Student: Which surface of the target does the binder cover? The target is adenosylmethionine decarboxylase from Vibrionaceae, or possibly one domain of it: MDSRGYHYLIDIKTESPHLNNEKALKDNFNDILNESEFNVVGFLDKKFEGGGGGVTGVFLLSESHLSYHTYPENNYISIDLYTCGKEPKNEDLNKIKIAFSPIEKINISRVERGINGTETKTS

The starting binder is a nanobody of 117 residues: QLQLVESGGGLVQAGGSLRLSCTASGSTDWMGWFRQGPGKEREFVAYIDVSDGITYYADSVKGRFTISRDNAKNTLYLQMNSLKSEDTAVYYCAALVKEGETSKFVWGKGTRVTVSS

The two are predicted to dock like this:
């Protein structure tokens, strides 16, 4: 078994009204993850003062993690999904797009991790 | 620039049906419908991933609405059955278009659907 992992870096400019709502953010990601092949084992979040009330959240997954940082003042969320072996399906990524609609711009970069490879993929 | 033109909106009685169309001026890989009701925020209705044909629906329309696409005509459809007053909204066609390393939503001008009791 190689030590390969995959890092999905997802950047979204969005007019979603939920960027300062930690419950809505948690519920949306939890629903996406529960319908995926990933297994949620823990969660922690914090809402910060200033900047429109940005939220940081982290889901611990059985073999990986998903984190997000929102910047409501910039209509922006960054999402980091690191996985070992298993990659998100198109369906999982599309549910993220739906959750943060209407989207102004989105970038998805796929970075291979591990000693044997260093490829970057955008979509 | 990609342009999206919706049609098919109108006045319909509750329980009735309408079919919305959206014609794209160029190729897209992702197309969908959103709607905005009076005094509400724009919300997701349905989308289709053109590359694999997989469809997704908001819970509020599942079983009543069907999204489909005619690839030859670059046209997206939304068949709306068993319409309810809460379906009253302006319906917007949307598509993701690549712009360098990012993708951007392109929106149509919308088509109004009014469901009367």
């Amino acid at each position: 078994m190689d030590s390969r992992g995959y890092h999905y870096l997802i950047d979204i400019k969005t007019e979603s009204p939920h960027l300062n709502n930690e419950k809505a953010l948690k519920d949306n990601f939890n629903d996406i993850l529960n319908e995926s092949e990933f297994n949620v084992v823990g969660f922690l979040d914090k809402k910060f003062e200033g900047g429109g009330g940005g939220v940081t959240g982290v889901f611990l997954l059985s073999e990986s993690h998903l984190s997000y940082h929102t910047y409501p003042e910039n209509n922006y969320i960054s999402i980091d999904l690191y996985t070992c072996g298993k990659e998100p399906k198109n369906e999982d990524l599309n549910k993220i797009k739906i959750a943060f609609s209407p989207i102004e711009k989105i970038n998805i970069s796929r970075v291979e991790r591990g000693i044997n490879g260093t490829e970057t993929k955008t979509s | 620039q990609l342009q999206l033109v919706e049609s098919g909106g109108g006045l319909v009685q509750a329980g009735g049906s309408l079919r919305l169309s959206c014609t794209a001026s160029g190729s897209t890989d992702w197309m969908g419908w959103f709607r905005q009701g009076p005094g509400k925020e724009r919300e997701f209705v349905a989308y289709i991933d053109v590359s694999d044909g997989i469809t997704y629906y908001a819970d509020s329309v599942k079983g009543r609405f069907t999204i489909s696409r005619d690839n030859a005509k670059n046209t997206l459809y939304l068949q709306m059955n068993s319409l309810k007053s809460e379906d009253t909204a302006v319906y917007y066609c949307a598509a993701l278009v690549k712009e360098g390393e990012t993708s951007k939503f392109v929106w149509g001008k919308g088509t109004r659907v009014t469901v009367s009791s």

Tutor: The site runs along a target helix from N90 to I98, through a loop at S101 to I103, and onto a strand from E104 to N107, with P17 on another loop. Every structure and binding outcome here is computed, and none comes from measurement. Each trial makes a substitution in the parent sequence, meaning the best design so far, and is compared with it.

Student: True or false: relative to the starting binder, T102K is predicted to favor binding.

Tutor: False; it is predicted to disfavor binding. A small polar threonine becomes a long, positive lysine, but neither the starting binder nor this variant settles into a reliable pose, so no contact explains the result.

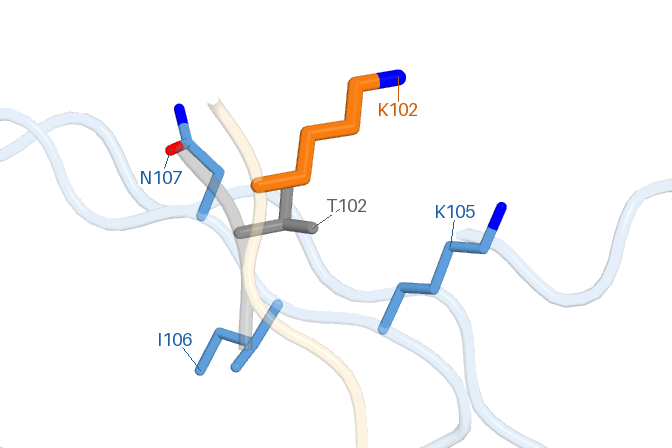
T102K is shown with the old side chain in gray, the new one in orange, and target residues K105, I106 and N107 in blue. Throughout, dashed lines are the polar contacts of just the one model drawn; the discussion ignores those that don't recur across predictions.

Student: Would the Y47H variant be expected to bind more weakly than the parent sequence, or more strongly?

Tutor: More weakly, by the prediction. Histidine offers a smaller, more polar ring than tyrosine. With the placement of both binders uncertain, the cause stays open.

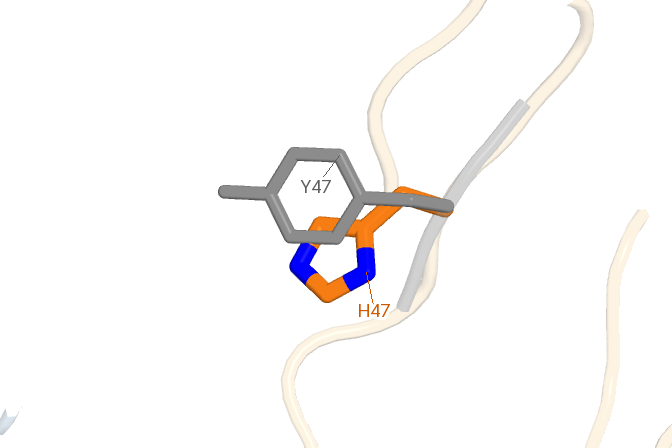
Y47H is shown with the old binder laid onto the new pose and no target residue near enough to draw.

Student: Does Y47S raise, lower or preserve predicted binding?

Tutor: It lowers predicted binding. Serine keeps a hydroxyl and gives up the ring, and again there is no dependable interface to interpret.

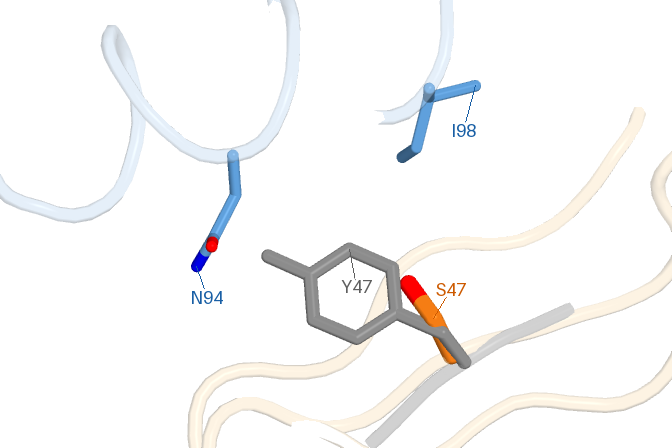
Y47S is shown with target residues N94 and I98.

Student: Does S103Y show enhanced computed affinity over the parent sequence?

Tutor: No, computed affinity is diminished. Putting a large aromatic side chain in place of serine leaves the binder's position on the target unresolved.

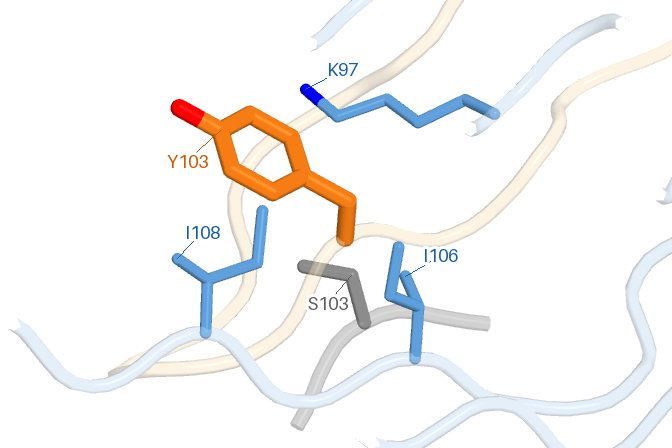
S103Y is shown with target residues K97, I106 and I108.

Student: Summarise the predicted consequence of F105I.

Tutor: Reduced binding is predicted. The side chain stays hydrophobic while changing from a flat ring to a branched shape, but neither version has contacts firm enough to compare.

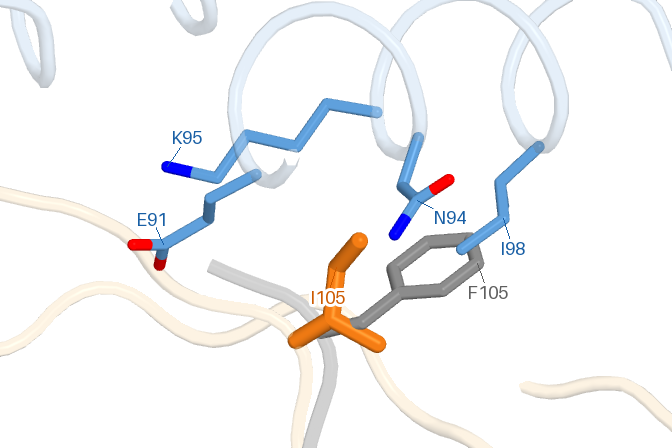
F105I is shown with target residues E91, N94, K95 and I98, the old binder laid onto the new pose.

Student: How would you describe the impact of S103L on modelled binding?

Tutor: Negative, most likely. Leucine replaces a hydroxyl with hydrophobic bulk, and the model still cannot place the binder with confidence. The starting binder remains the parent sequence.

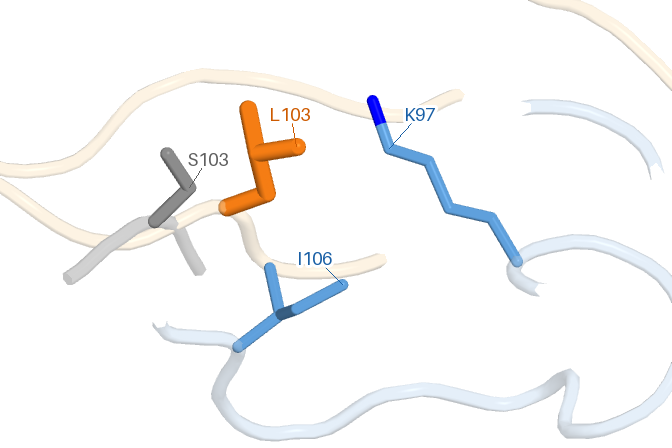
S103L is shown with target residues K97 and I106.

Student: True or false: W30F would favor binding in the predictions.

Tutor: True, and the predicted gain is large. With W30 the binder has no trustworthy pose; with F30 it takes up a defined one, the ring resting against N94 on the target helix. Phenylalanine is smaller than tryptophan, so it may fit where the larger ring cannot. W30F is carried forward.

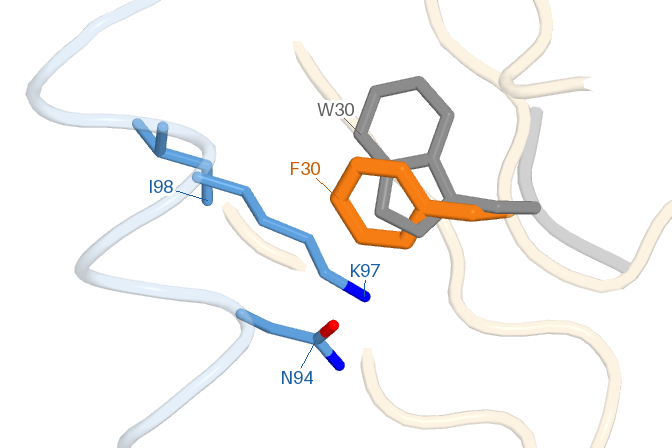
W30F is shown with target residues N94, K97 and I98.

Student: Would Y47V be expected to bind more weakly than this new parent sequence, or more strongly?

Tutor: More strongly, the prediction says. Binder Y47 lies against target I98 and hydrogen bonds to target S101, whereas V47 only grazes I98. Binder F34 also loses its packing with target P102. In exchange, binder Y56 meets target E91, and binder F105 gains a backbone-to-backbone hydrogen bond with target I103.

A smaller residue may let the binder seat itself better elsewhere. Smallness alone is no rule, since histidine and serine both do worse here, although those variants still carry W30. Y47V joins W30F in the parent sequence.

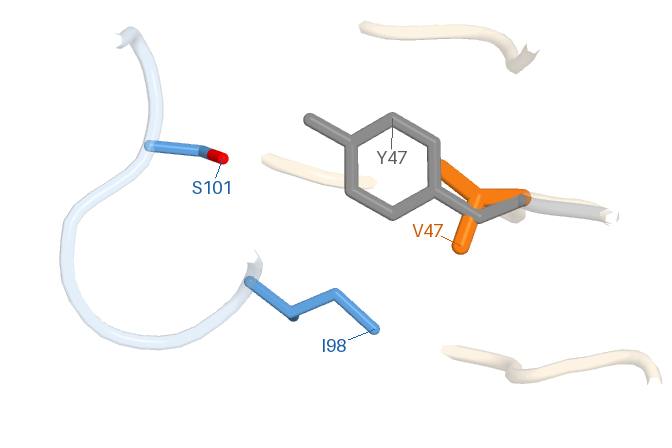
Y47V is shown with target residues I98 and S101.

Student: Indicate whether S103I raises, lowers or preserves predicted binding.

Tutor: It lowers predicted binding sharply. The backbone of binder S103 hydrogen bonds to the backbone of target I106, and with isoleucine the binder no longer has a credible pose at all. A hydrophobic side chain that branches so near the main chain may disturb that pairing. S103 stays.

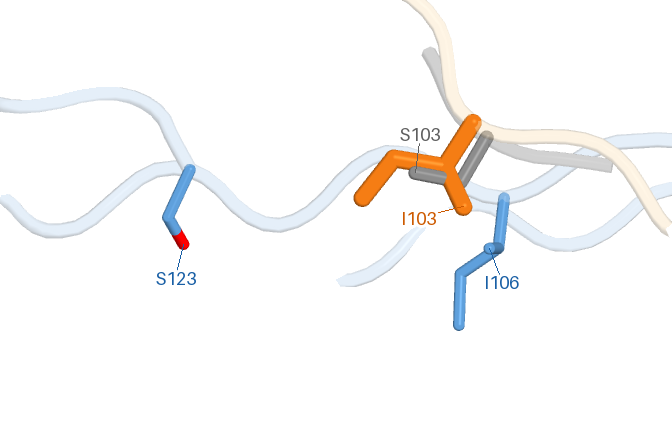
S103I is shown with target residues I106 and S123, the variant laid onto the earlier design's pose.

Student: Does D52N show enhanced predicted affinity over the parent sequence?

Tutor: No, predicted affinity is diminished. Binder D52 only brushes target N90, and N52 makes no consistent contact. Binder D49 also loses its hydrogen bond to N90. Asparagine has nearly the shape of aspartate without the charge, so the charge may help arrange this part of the binder. D52 stays.

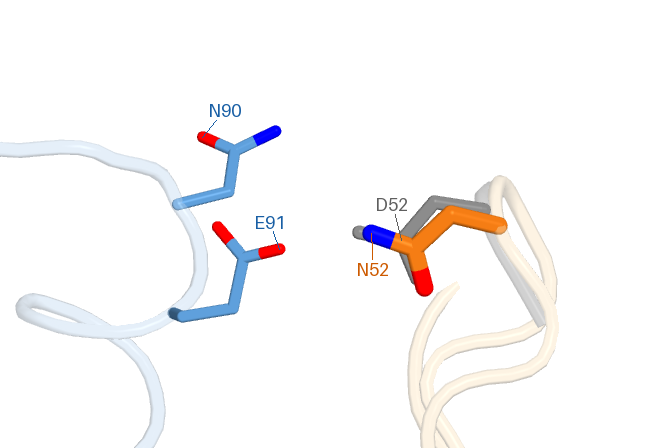
D52N is shown with target residues N90 and E91.

Student: Summarise what D49E means for computed binding.

Tutor: Computed binding is reduced. Binder D49 hydrogen bonds to target N90 and N94, while E49 keeps only the bond to N94. New packing between binder E41 and target P17 does not make up the difference. The charge is unchanged, so the extra length of glutamate probably misplaces the carboxylate. D49 stays.

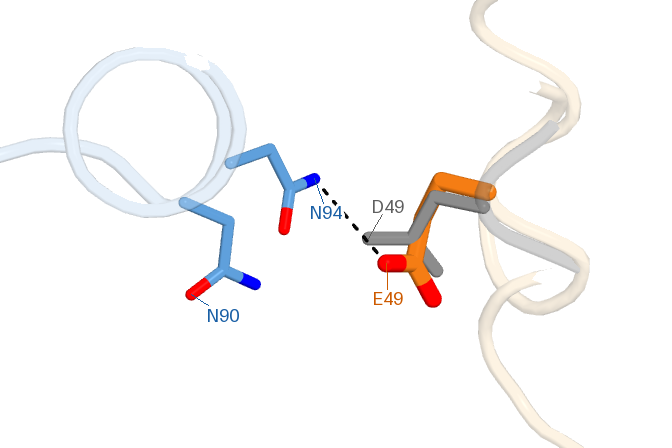
D49E is shown with target residues N90 and N94.

Student: How would you describe the expected impact of F105Q?

Tutor: Positive for predicted binding. Binder F105 lies against target S101, P102 and I103, with a main-chain hydrogen bond to I103. Q105 keeps the packing with I103 and bonds to that residue's backbone through its side chain, while its own backbone pairs with that of target E104. Binder T102 also comes to rest against target N107.

The target backbone here seems to reward a polar partner, which neither phenylalanine nor isoleucine offers in its side chain. F105Q is carried forward with W30F and Y47V.

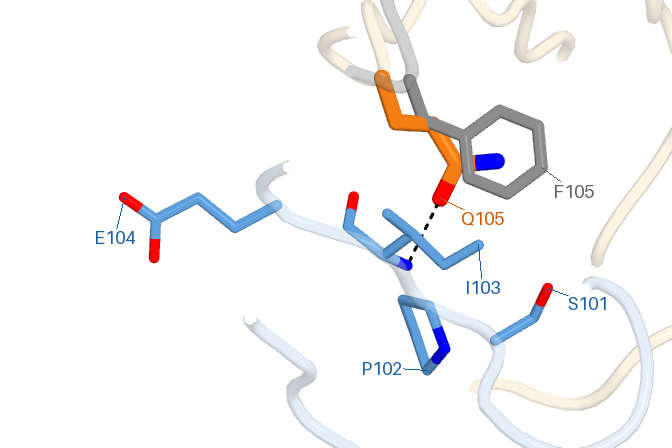
F105Q is shown with target residues S101, P102, I103 and E104.

Student: True or false: relative to that parent sequence, D49T is predicted to favor binding.

Tutor: False; it is predicted to disfavor binding severely. The hydrogen bonds from binder D49 to target N90 and N94 give way to a glancing contact with N94, and binder Y56 loses its own bond to N94. Threonine is neutral and has less reach. Together with D49E, this suggests that the target's asparagines need a carboxylate at just the distance aspartate provides.

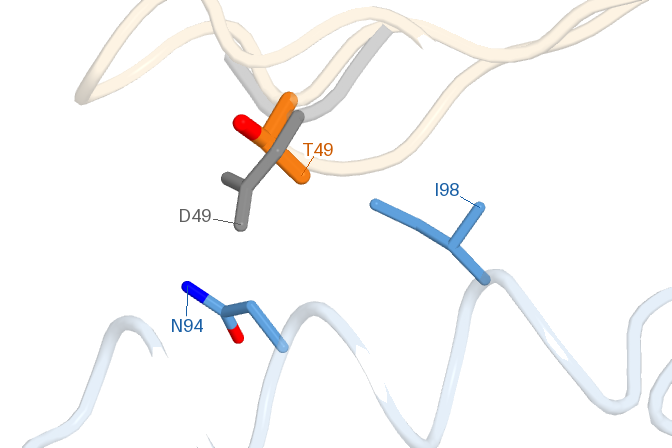
D49T is shown with target residues N94 and I98, the old binder laid onto the new pose.

Student: Would S103W be modelled as binding more weakly or more strongly?

Tutor: More weakly, in the model. Binder W103 keeps serine's backbone hydrogen bond with target I106 and adds packing against that residue, so the contacts do not explain the loss. An added contact need not mean a better design, and S103 stays.

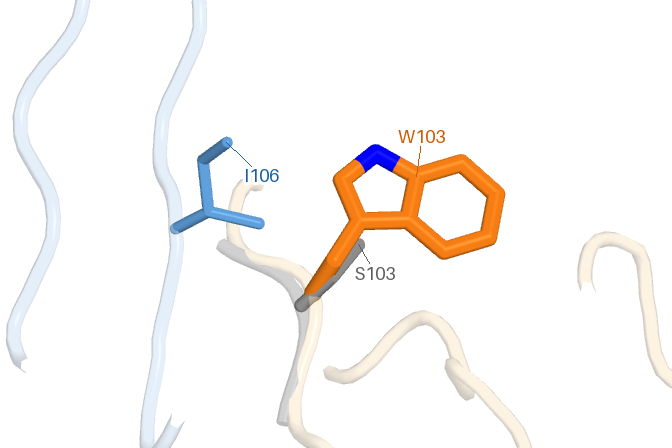
S103W is shown with target residue I106.

Student: Does I54T raise, lower or preserve computed binding?

Tutor: It lowers computed binding. Binder I54 leans on target E91, while T54 has no lasting contact with the target. Even a charged glutamate has a hydrocarbon stretch to pack against, and the smaller, more polar threonine probably covers it poorly. I54 stays.

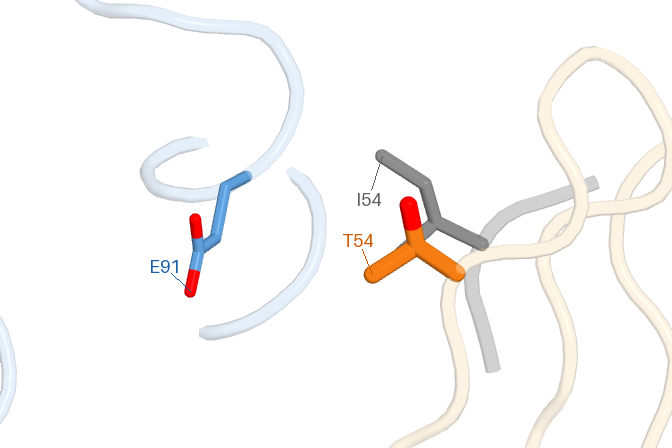
I54T is shown with target residue E91.

Student: With Q105 now in the parent sequence, does D52N show enhanced predicted affinity?

Tutor: No, predicted affinity is again diminished. This time binder N52 keeps the faint contact that D52 makes with target N90, yet the hydrogen bond from binder D49 to N90 still disappears. The same loss in both backgrounds supports an indirect role for D52, which is retained.

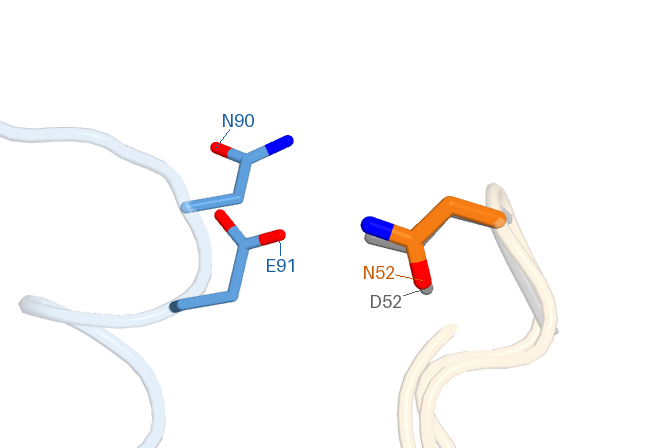
D52N is shown with target residues N90 and E91.

Student: Summarise the predicted consequence of S103K.

Tutor: Predicted binding is essentially unaltered, and the parent sequence stands. Binder K103 keeps the backbone hydrogen bond with target I106, though it brings a positive charge near the likewise positive target K97. Since long lysine is tolerated, size alone cannot explain the losses with tyrosine, leucine, isoleucine and tryptophan. Their hydrophobic character, or their branched and ringed shapes, may matter more.

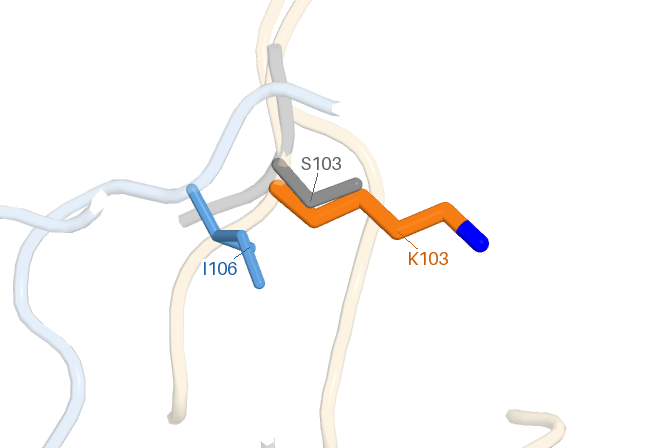
S103K is shown with target residue I106.

Student: Which design comes out best overall?

Tutor: The binder carrying W30F, Y47V and F105Q is predicted to bind far better than the start, with moderate confidence in its interface. Its sequence is: QLQLVESGGGLVQAGGSLRLSCTASGSTDFMGWFRQGPGKEREFVAVIDVSDGITYYADSVKGRFTISRDNAKNTLYLQMNSLKSEDTAVYYCAALVKEGETSKQVWGKGTRVTVSS

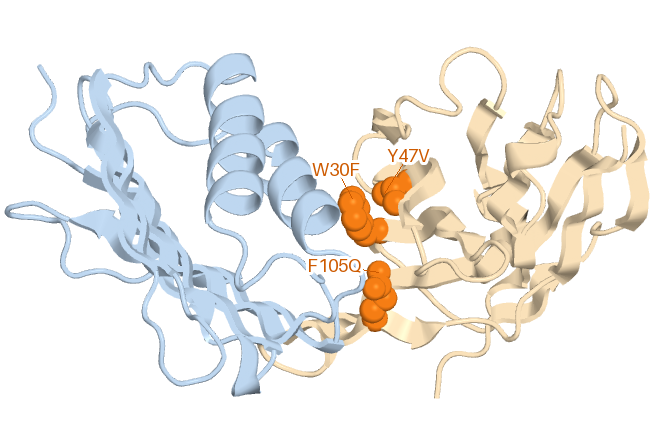
The whole final complex is shown with the target in pale blue, the binder in pale orange, and the side chains that differ from the start as orange spheres.

Student: What does this target want from a binder?

Tutor: Along the target helix, the predictions favor a modest aromatic ring at binder position 30, where phenylalanine lies against target N94, K97 and I98, and a compact valine at 47. They favor aspartate at 49 to bond with target N90 and N94, aspartate at 52 in apparent support, and hydrophobic isoleucine at 54 against target E91. Binder Y56 also bonds to N94 and, with binder F44, covers target I98.

Along the target loop and strand, they favor hydrogen bonds to the backbone: glutamine at binder position 105 for target I103 and E104, and serine at binder position 103 for target I106, with lysine tolerated. Binder F34, E41, L96 and W107 add packing, though no trial varies them, and binder T102 meets target N107.

In the binder, the predictions argue against tryptophan at 30, a longer or shorter reach at 49, removing the charge at 52, a smaller polar residue at 54, and hydrophobic or aromatic side chains at 103 and 105.